Fitting an antibody Fv to a Pseudomonas STAS-like domain

This site spans helices and strands, mixing apolar side chains with charged groups and exposed backbone. A binder has to cover the greasy parts without leaving buried polar atoms unpaired or crowding its own loops. The target is a STAS-like domain-containing protein from Pseudomonas, possibly just one domain of it. All structures and outcomes here are computed, and none has been confirmed by experiment.

Target sequence: MNAMTIYVAKDFTRMPCVRNREDGKNSGEEFRDEILLPALRTNDQVVVDLDGVLSLGSSFLEEAFGGLVRKGYFTAKELGAKLVLKFQLASYVEETWGYIKIARKES

Starting Fv: VH: EVQLVESGGGLVQPGGSLRLSCEASEITISNYGMNWVRQAPGKGLEWVSIILSSGLISYADSVKGRFTISRDNSKNTMYLQMNSLRAEDTAVYYCARSLRGWTPGFWGQGTLVTVSS VL: QSVLTQPPSVSAAPGQKVTISCSGSSSSNVVFVISWYQQLPGTAPKLLIYDDDERPSGIPDRFSGSKSGTSATLGITGLQTGDEADYYCGTRDNVRNVYVFGGGTKLTVL

Backbone model:
Amino acid sequence: MNAMTIYVAKDFTRMPCVRNREDGKNSGEEFRDEILLPALRTNDQVVVDLDGVLSLGSSFLEEAFGGLVRKGYFTAKELGAKLVLKFQLASYVEETWGYIKIARKES
Amino acid sequence: EVQLVESGGGLVQPGGSLRLSCEASEITISNYGMNWVRQAPGKGLEWVSIILSSGLISYADSVKGRFTISRDNSKNTMYLQMNSLRAEDTAVYYCARSLRGWTPGFWGQGTLVTVSS
Amino acid sequence: QSVLTQPPSVSAAPGQKVTISCSGSSSSNVVFVISWYQQLPGTAPKLLIYDDDERPSGIPDRFSGSKSGTSATLGITGLQTGDEADYYCGTRDNVRNVYVFGGGTKLTVL
């Protein structure tokens, strides 16, 4: 029963606002591929702590978290069991789980 | 055989304090989420608190600021420090090891806390 | 936030099938992953179903779970008098990061 916490502001960026690598540095795509996905694959539980970011973009959240489902890495049910999202503003947490819930595997 | 044994229950006056213990055998509690769940006499289950293996702690709103969950890994024991107790805190308190992080999957037999004048 | 609603009671005869419903609040826009618990009189709760439809080791397959949207159902076939108990559903509220139980359903075997 392994567990891990990712501190986005400390470990990645204080400005998670960019969707894809082609849009800029510290993108949701980069966070997903380089940090979030490896953590989810090697741990039974992953806490993503968003406290301390200076802004938080919907496109970042959709790419990083909705993209887990769209790319076929995890189902929404699996993420409901493995992923914990922590942030001081609950509306952003709810929005992010919404992206996970409505996402469909591509192709 | 995995066992969870709660202790520390008893009679306490309103405003008083009590510390519950949950001692585990045949598992290492720091590898699991560990829960407190309570049940008032004749009522349903009420989740109270969790400490995840990652160290994340969460509380039900009804106990925030009054109850503190902790663990001592050297004793393989989880605790619930209950302060400022109220009559509505009267319940059997269960400890439970999570399955898959949060779901209370394996339960102890409970310890009774009575808060009464 | 997340609220799980169960009927207060259900009943059926020995050998029959019974279902117990668990409905999530429509105000919760979260991913529900439902577990079910049995509490026999005078005993601690026991996990029956996790991840909507999975049985822990030792739970017979006459207990089953299903979920559609925010509604979940526990099914019990081949009902036995020893199945008289309170049954609870539960889920993590993944917005507030708390755990929530339903109000419970008393099953009576007539």
């Amino acid at each position: 029963m392994n567990a891990m916490t990712i501190y986005v502001a400390k470990d990645f960026t204080r400005m998670p606002c960019v969707r894809n690598r082609e849009d800029g540095k510290n993108s949701g795509e980069e966070f997903r591929d380089e940090i979030l996905l490896p953590a989810l694959r090697t741990n039974d539980q992953v806490v993503v702590d968003l406290d301390g970011v200076l802004s938080l973009g919907s496109s970042f959240l959709e790419e990083a978290f909705g993209g887990l489902v769209r790319k076929g890495y995890f189902t929404a049910k699996e993420l409901g069991a493995k992923l914990v999202l922590k942030f001081q503003l609950a509306s952003y947490v709810e929005e992010t789980w919404g992206y996970i819930k409505i996402a469909r595997k591509e192709s | 055989e995995v066992q969870l044994v709660e202790s520390g229950g008893g009679l306490v006056q309103p405003g008083g304090s009590l510390r519950l213990s949950c001692e585990a055998s045949e598992i290492t509690i720091s590898n699991y989420g560990m829960n407190w769940v309570r049940q008032a006499p004749g009522k349903g289950l009420e989740w109270v608190s969790i400490i995840l293996s990652s160290g994340l702690i969460s509380y039900a709103d009804s106990v925030k600021g009054r109850f503190t969950i902790s663990r001592d890994n050297s004793k393989n024991t989880m605790y619930l420090q209950m302060n400022s107790l109220r009559a509505e805190d009267t319940a059997v308190y269960y400890c439970a090891r999570s399955l898959r992080g949060w779901t209370p999957g394996f339960w102890g037999q409970g310890t009774l806390v009575t808060v009464s004048s | 936030q997340s609220v799980l609603t169960q009927p207060p009671s259900v009943s059926a005869a020995p050998g029959q099938k019974v279902t117990i419903s668990c409905s999530g609040s429509s105000s919760s826009n979260v991913v529900f992953v439902i577990s079910w618990y049995q509490q026999l009189p005078g005993t601690a709760p026991k996990l029956l179903i996790y991840d909507d439809d999975e049985r822990p080791s030792g739970i017979p397959d006459r207990f089953s779970g299903s979920k559609s949207g925010t509604s979940a159902t526990l099914g019990i076939t081949g009902l036995q008098t020893g199945d008289e108990a309170d049954y609870y559903c539960g889920t993590r509220d993944n917005v507030r990061n708390v755990y929530v139980f339903g109000g419970g359903t008393k099953l009576t075997v007539l």

HC and LC denote the binder's heavy and light chains, and numbering runs sequentially along each chain. At the outset, HC meets the target's N-terminus and strands, while LC lies against its helices and hydrogen-bonds to strand backbone. Each variant is built on, and compared with, the best design so far, called the incumbent.

Consider HC Gly33Asn, which is predicted to improve binding. The glycine in CDR-H1 makes no steady contact, whereas asparagine rests against target Met1 and hydrogen-bonds to target Gln45. Amides can both donate and accept hydrogen bonds, so this pairing plausibly explains the gain. The variant becomes the incumbent.

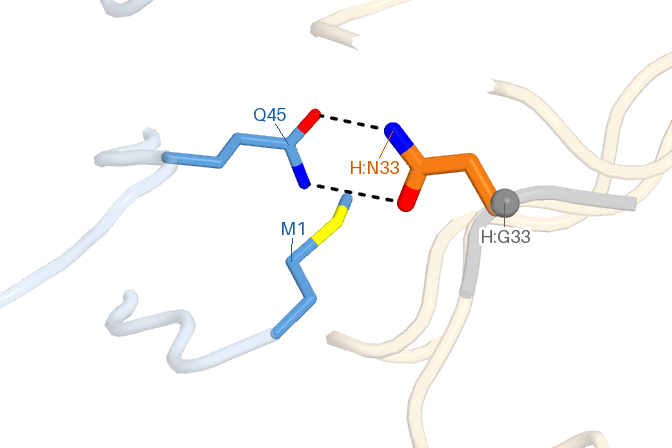
HC Gly33Asn beside target Met1 and Gln45, with the old side chain in gray, the new one in orange and target residues in blue. Dashes in these pictures mark polar contacts in a single prediction; the text counts only contacts that most of the models share.

Should the binder carry LC Ser27Lys, its predicted affinity holds about steady. This CDR-L1 serine only grazes target Glu94. Lysine could in principle pair with that acid, but it finds no stable partner, and the incumbent stays.

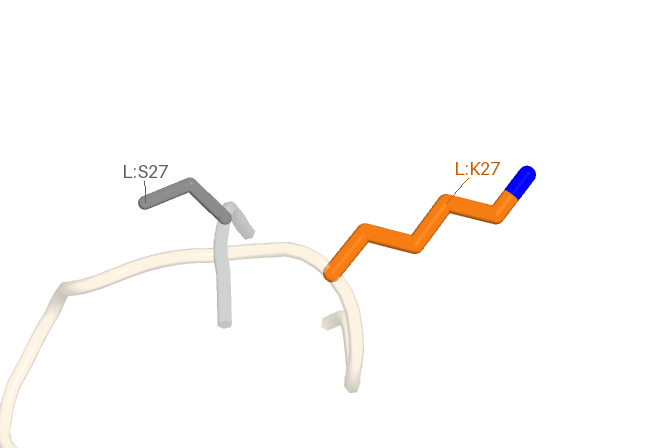
LC Ser27Lys, with the old binder laid onto the new pose and no target residue near enough to draw.

On this prediction, LC Val33Leu would make binding stronger. Both side chains sit in CDR-L1 against target Lys77 and Gly80. Glycine leaves room on a helix surface, which the longer leucine may fill better. Nearby, LC Phe32 gains target Ala76, while LC Asn29 and Val31 lose contacts with target Gly98 and Trp97. HC Arg100 also reaches target Ala81, and HC Ser53 hydrogen-bonds to target Gln45, so the benefit may be spread out. Leucine is carried forward.

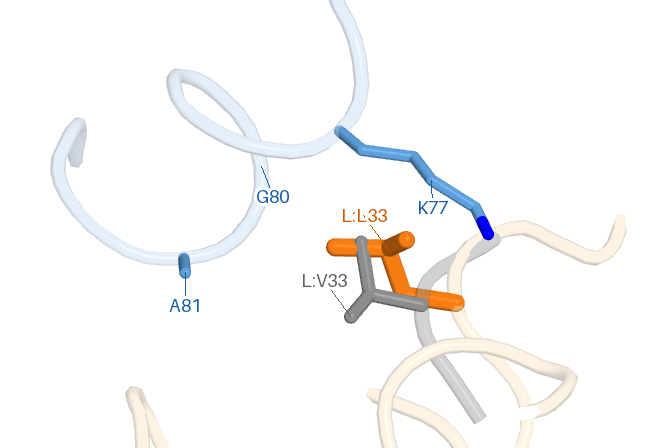
LC Val33Leu with target Lys77, Gly80 and Ala81.

It seems from the model that the LC Asp53Gly variant binds about as strongly as the incumbent. The CDR-L2 aspartate forms a salt bridge with target Lys77, and glycine offers nothing in its place. Such bridges often contribute little when water can solvate both charges instead. The incumbent is unchanged.

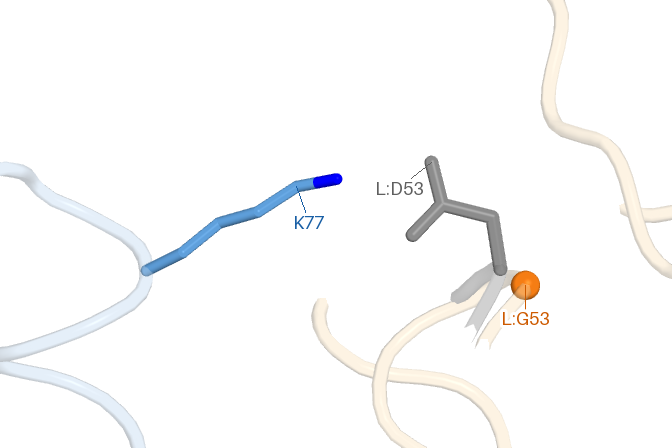
LC Asp53Gly with target Lys77.

For HC Gly101Lys, predicted affinity goes sharply down. The CDR-H3 glycine hardly reaches target Ala81, and lysine does settle against it. However, HC Arg100 loses that same alanine, and HC Leu52 and Ser53 lose target Gln45. The long, charged side chain may displace its neighbours, or the loop may need glycine's flexibility. Glycine stays.

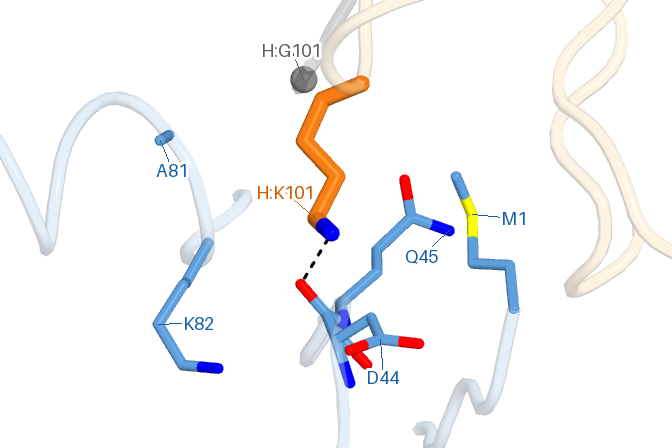
HC Gly101Lys with target Met1, Asp44, Gln45, Ala81 and Lys82.

Consider HC Ser53Tyr + LC Asn97His, which is expected to worsen binding greatly. In CDR-H2, tyrosine trades serine's hydrogen bond to target Gln45 for packing on target Met1, Ala3, Asp44 and Gln45, plus bonds to the backbone of the last two. In CDR-L3, histidine keeps asparagine's bond to the target Leu85 backbone. HC Ser54 gains a bond to target Gln45, but HC Asn33 loses its own, HC Leu56 leaves target Val47, and LC Phe32 leaves target Gly80. New contacts seem to come at the expense of established ones, though neither replacement can be blamed alone. Both are dropped.

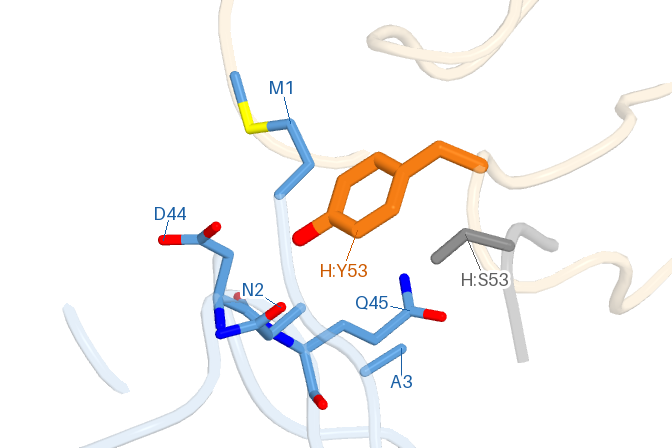
HC Ser53Tyr with target Met1, Asn2, Ala3, Asp44 and Gln45.

Should the binder carry HC Tyr32Asn, its computed affinity stays much the same. In the incumbent this CDR-H1 ring only brushes target Met1, so there is probably little to lose when asparagine falls short of it. A backbone hydrogen bond appears between LC Ser28 and target Lys101 without evident benefit. Tyrosine remains.

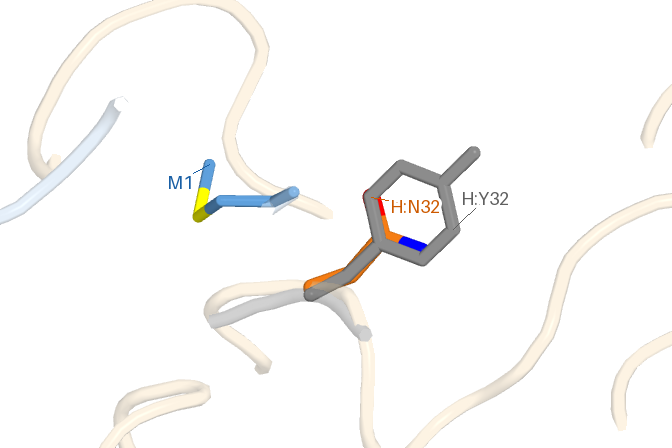
HC Tyr32Asn with target Met1.

On this prediction, HC Leu52Phe would make binding far weaker. Either CDR-H2 side chain lies against target Gln45, but with phenylalanine, HC Asn33 and Ser53 lose their hydrogen bonds to it and HC Leu56 loses target Val47. The rigid ring appears too bulky for this corner, so leucine is kept.

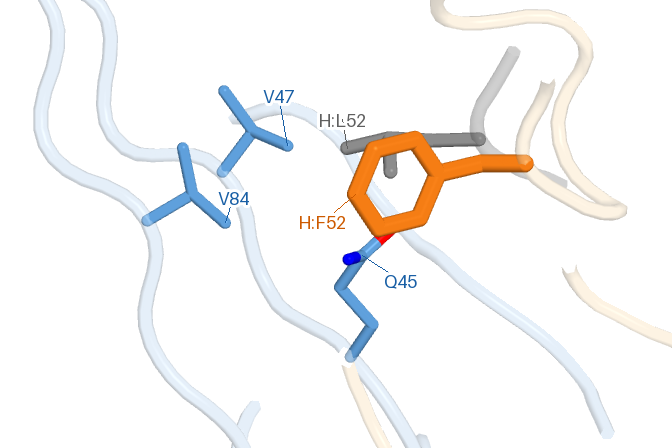
HC Leu52Phe with target Gln45, Val47 and Val84.

It seems that the LC Phe32Val + LC Asp52Gly variant binds less strongly than the incumbent in the model. The CDR-L1 phenylalanine covers target Ala76, Gly80, Trp97 and Lys101, while the CDR-L2 aspartate just skims target Lys77. Neither new residue holds a contact, and HC Leu52 and Ser53 slip off target Gln45. Lost packing is a tempting explanation, but the paired replacements cannot be separated. The incumbent stands.

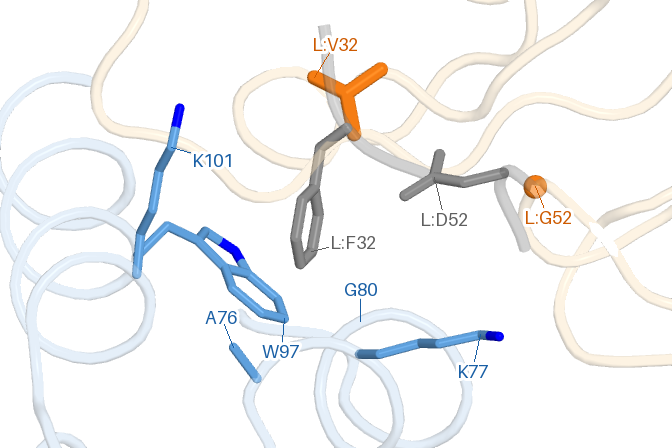
LC Phe32Val + LC Asp52Gly with target Ala76, Lys77, Gly80, Trp97 and Lys101.

For LC Phe32Gln, predicted affinity is essentially flat. Glutamine also gives up the ring's contacts, and the same HC contacts with target Gln45 disappear. Here, though, the loop seems to compensate: LC Val30 meets target Trp97, LC Val31 meets target Ala76, and LC Ser28 makes a backbone hydrogen bond with target Lys101. Losing the ring therefore need not be costly. With no gain, phenylalanine stays.

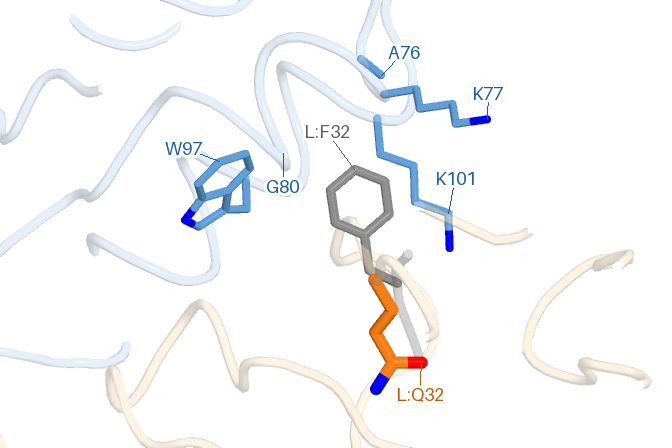
LC Phe32Gln with target Ala76, Lys77, Gly80, Trp97 and Lys101.

Consider HC Ser54Tyr, which is predicted to worsen binding. This CDR-H2 serine lightly touches target Ala3, Thr5, Gln45 and Val47. Tyrosine packs against target Ala3 and Met4, while HC Ser53 loses its bond to target Gln45. A large ring may sit poorly against these strands, although the contacts do not settle the cause. It is not kept.

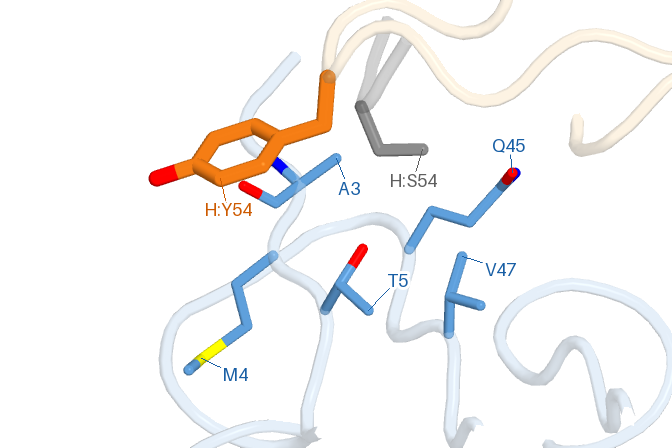
HC Ser54Tyr with target Ala3, Met4, Thr5, Gln45 and Val47.

Should the binder carry HC Ser54Thr + LC Asn94Leu, its predicted affinity rises. Threonine adds only a methyl group, yet nestles against target Ala3, Met4 and Val47. In CDR-L3, leucine preserves asparagine's packing and backbone hydrogen bond with target Trp97, while offering the indole a more apolar partner. Either change could be responsible. The gain comes despite HC Leu52 and Ser53 losing target Gln45 and LC Phe32 losing target Gly80. Both replacements enter the incumbent.

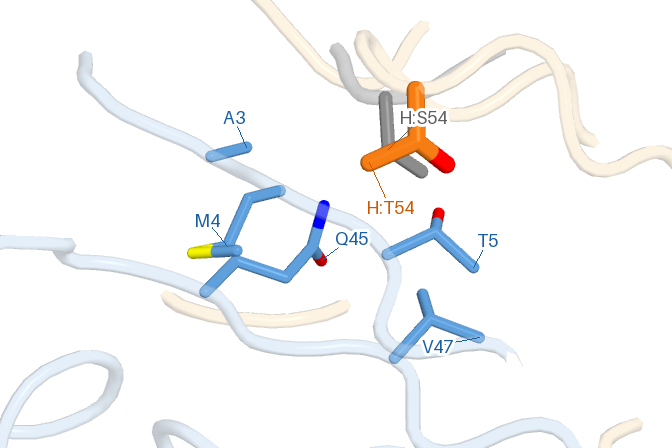
HC Ser54Thr with target Ala3, Met4, Thr5, Gln45 and Val47.

On this prediction, HC Leu56Ile would make binding weaker. The CDR-H2 leucine spans target Val47 and Lys86, but isoleucine holds only the valine. Branching closer to the backbone probably spoils its reach toward the lysine, a reminder that isomers are not interchangeable. Leucine remains.

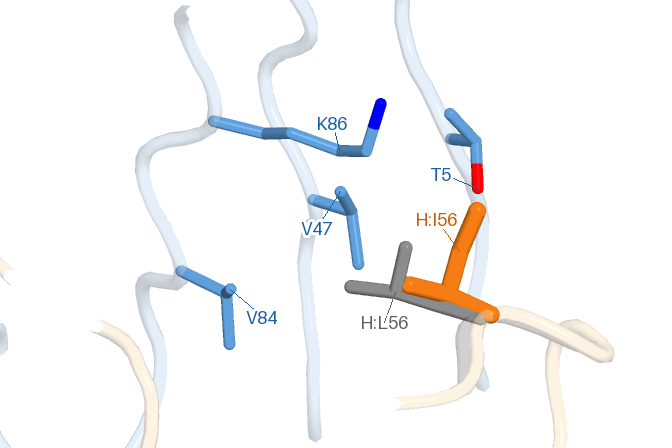
HC Leu56Ile with target Thr5, Val47, Val84 and Lys86.

It seems from the calculation that the LC Arg92Thr + LC Asn97Val variant binds far less strongly than the incumbent. In CDR-L3, arginine hydrogen-bonds to the backbone of target Gly80 and Leu83, and asparagine to that of target Leu85. Threonine makes no lasting contact, and valine merely brushes target Val84 and Leu85. Those backbone groups are probably left unpaired, and a new contact between LC Leu33 and target Ala81 does not compensate. The pair is discarded.

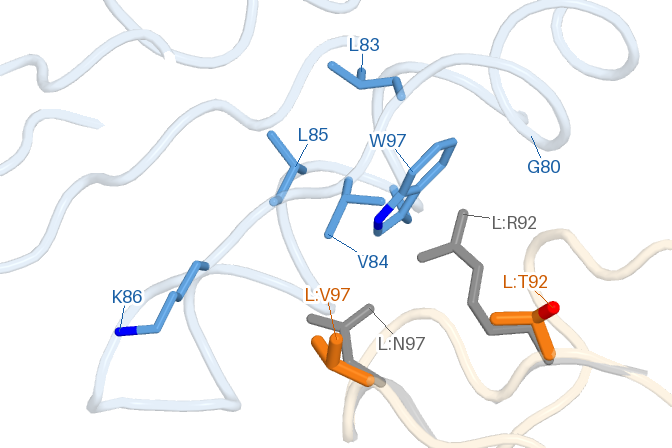
LC Arg92Thr + LC Asn97Val with target Gly80, Leu83, Val84, Leu85, Lys86 and Trp97.

For LC Asn97Val alone, predicted affinity goes steeply down. The bond to the target Leu85 backbone again vanishes, since valine's side chain cannot supply one. LC Asn29 gains a hydrogen bond to target Lys101 and LC Phe32 regains target Gly80, to little avail. This replacement suffices for a large loss, which leaves the separate value of LC Arg92 unknown. Asparagine stays.

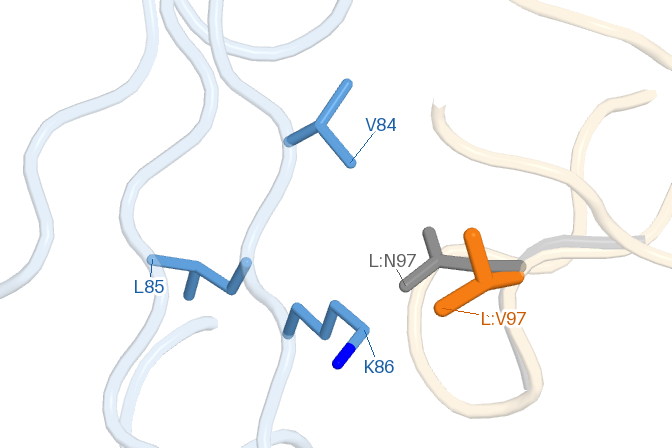
LC Asn97Val with target Val84, Leu85 and Lys86.

Consider HC Tyr32Phe, which is expected to leave binding about where it is. Both rings only graze target Met1, and LC Leu33 picks up target Ala81. As with asparagine here, the result suggests a peripheral position that needs no particular chemistry. The incumbent holds.

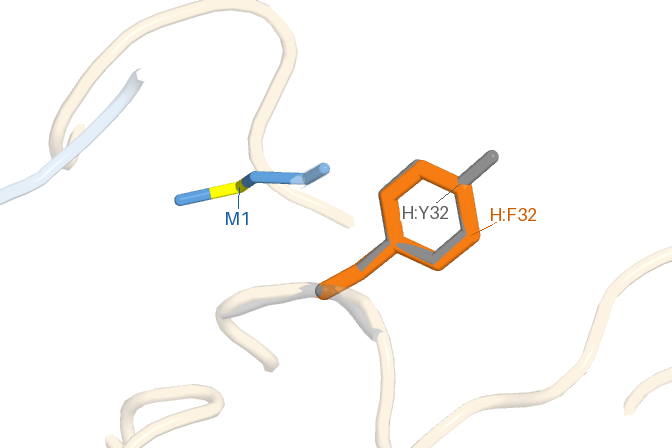
HC Tyr32Phe with target Met1.

Should the binder carry HC Asn33Thr + LC Val95Leu, its predicted affinity falls heavily. Threonine retains a hydrogen bond to target Gln45. In CDR-L3, leucine keeps target Glu94 but exchanges valine's contact with target Ala90 for Val93. Elsewhere, HC Tyr32 gains target Met1, HC Trp102 bonds to target Gln45, and LC Leu33 gains target Ala81. These contacts do not explain the loss or identify which replacement causes it. Neither is adopted.

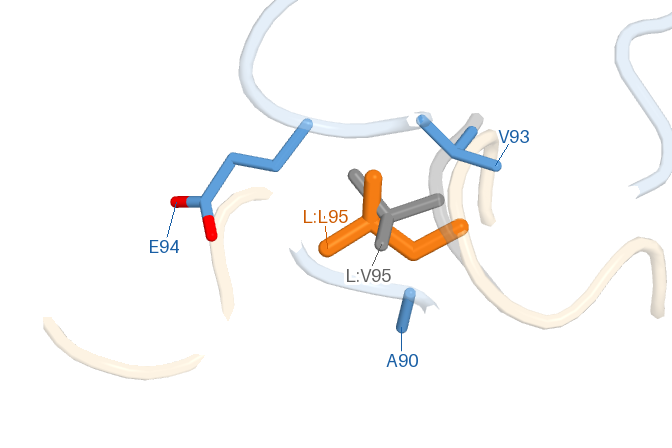
LC Val95Leu with target Ala90, Val93 and Glu94.

The best design overall carries HC Gly33Asn + HC Ser54Thr + LC Val33Leu + LC Asn94Leu. It is predicted to bind far better than the starting Fv, and its interface is modelled with confidence.

Final Fv: VH: EVQLVESGGGLVQPGGSLRLSCEASEITISNYNMNWVRQAPGKGLEWVSIILSTGLISYADSVKGRFTISRDNSKNTMYLQMNSLRAEDTAVYYCARSLRGWTPGFWGQGTLVTVSS VL: QSVLTQPPSVSAAPGQKVTISCSGSSSSNVVFLISWYQQLPGTAPKLLIYDDDERPSGIPDRFSGSKSGTSATLGITGLQTGDEADYYCGTRDLVRNVYVFGGGTKLTVL

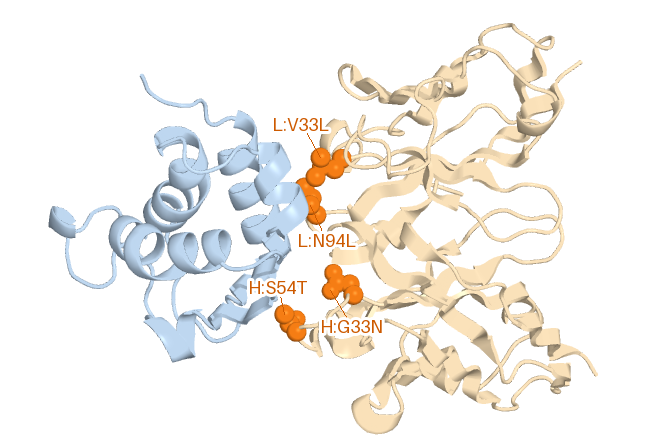
The final complex, with the target in pale blue, the binder in pale orange and side chains that differ from the start as orange spheres.

For this target, the predictions favor well-placed polar groups flanked by modest apolar side chains. The clearest polar preferences are HC Asn33 facing target Gln45 and LC Asn97 facing the target Leu85 backbone. LC Arg92 also bonds to backbone, though it is never tested alone. Leucine suits LC position 33, over target Lys77 and Gly80, and HC position 56, across target Val47 and Lys86. A small HC Thr54 against the strands and an apolar LC Leu94 against target Trp97 are favored as a pair. HC Arg100, HC Trp102 and LC Val95 add packing on target Ala81, Val84, and Ala90 with Glu94, respectively.

HC position 32 and LC positions 27 and 53 tolerate the changes tried, and LC position 32 accepts glutamine. The predictions argue against aromatic rings at HC positions 52 and 54, isoleucine at HC position 56, lysine in place of HC Gly101, and an apolar side chain that leaves the target Leu85 backbone without its partner.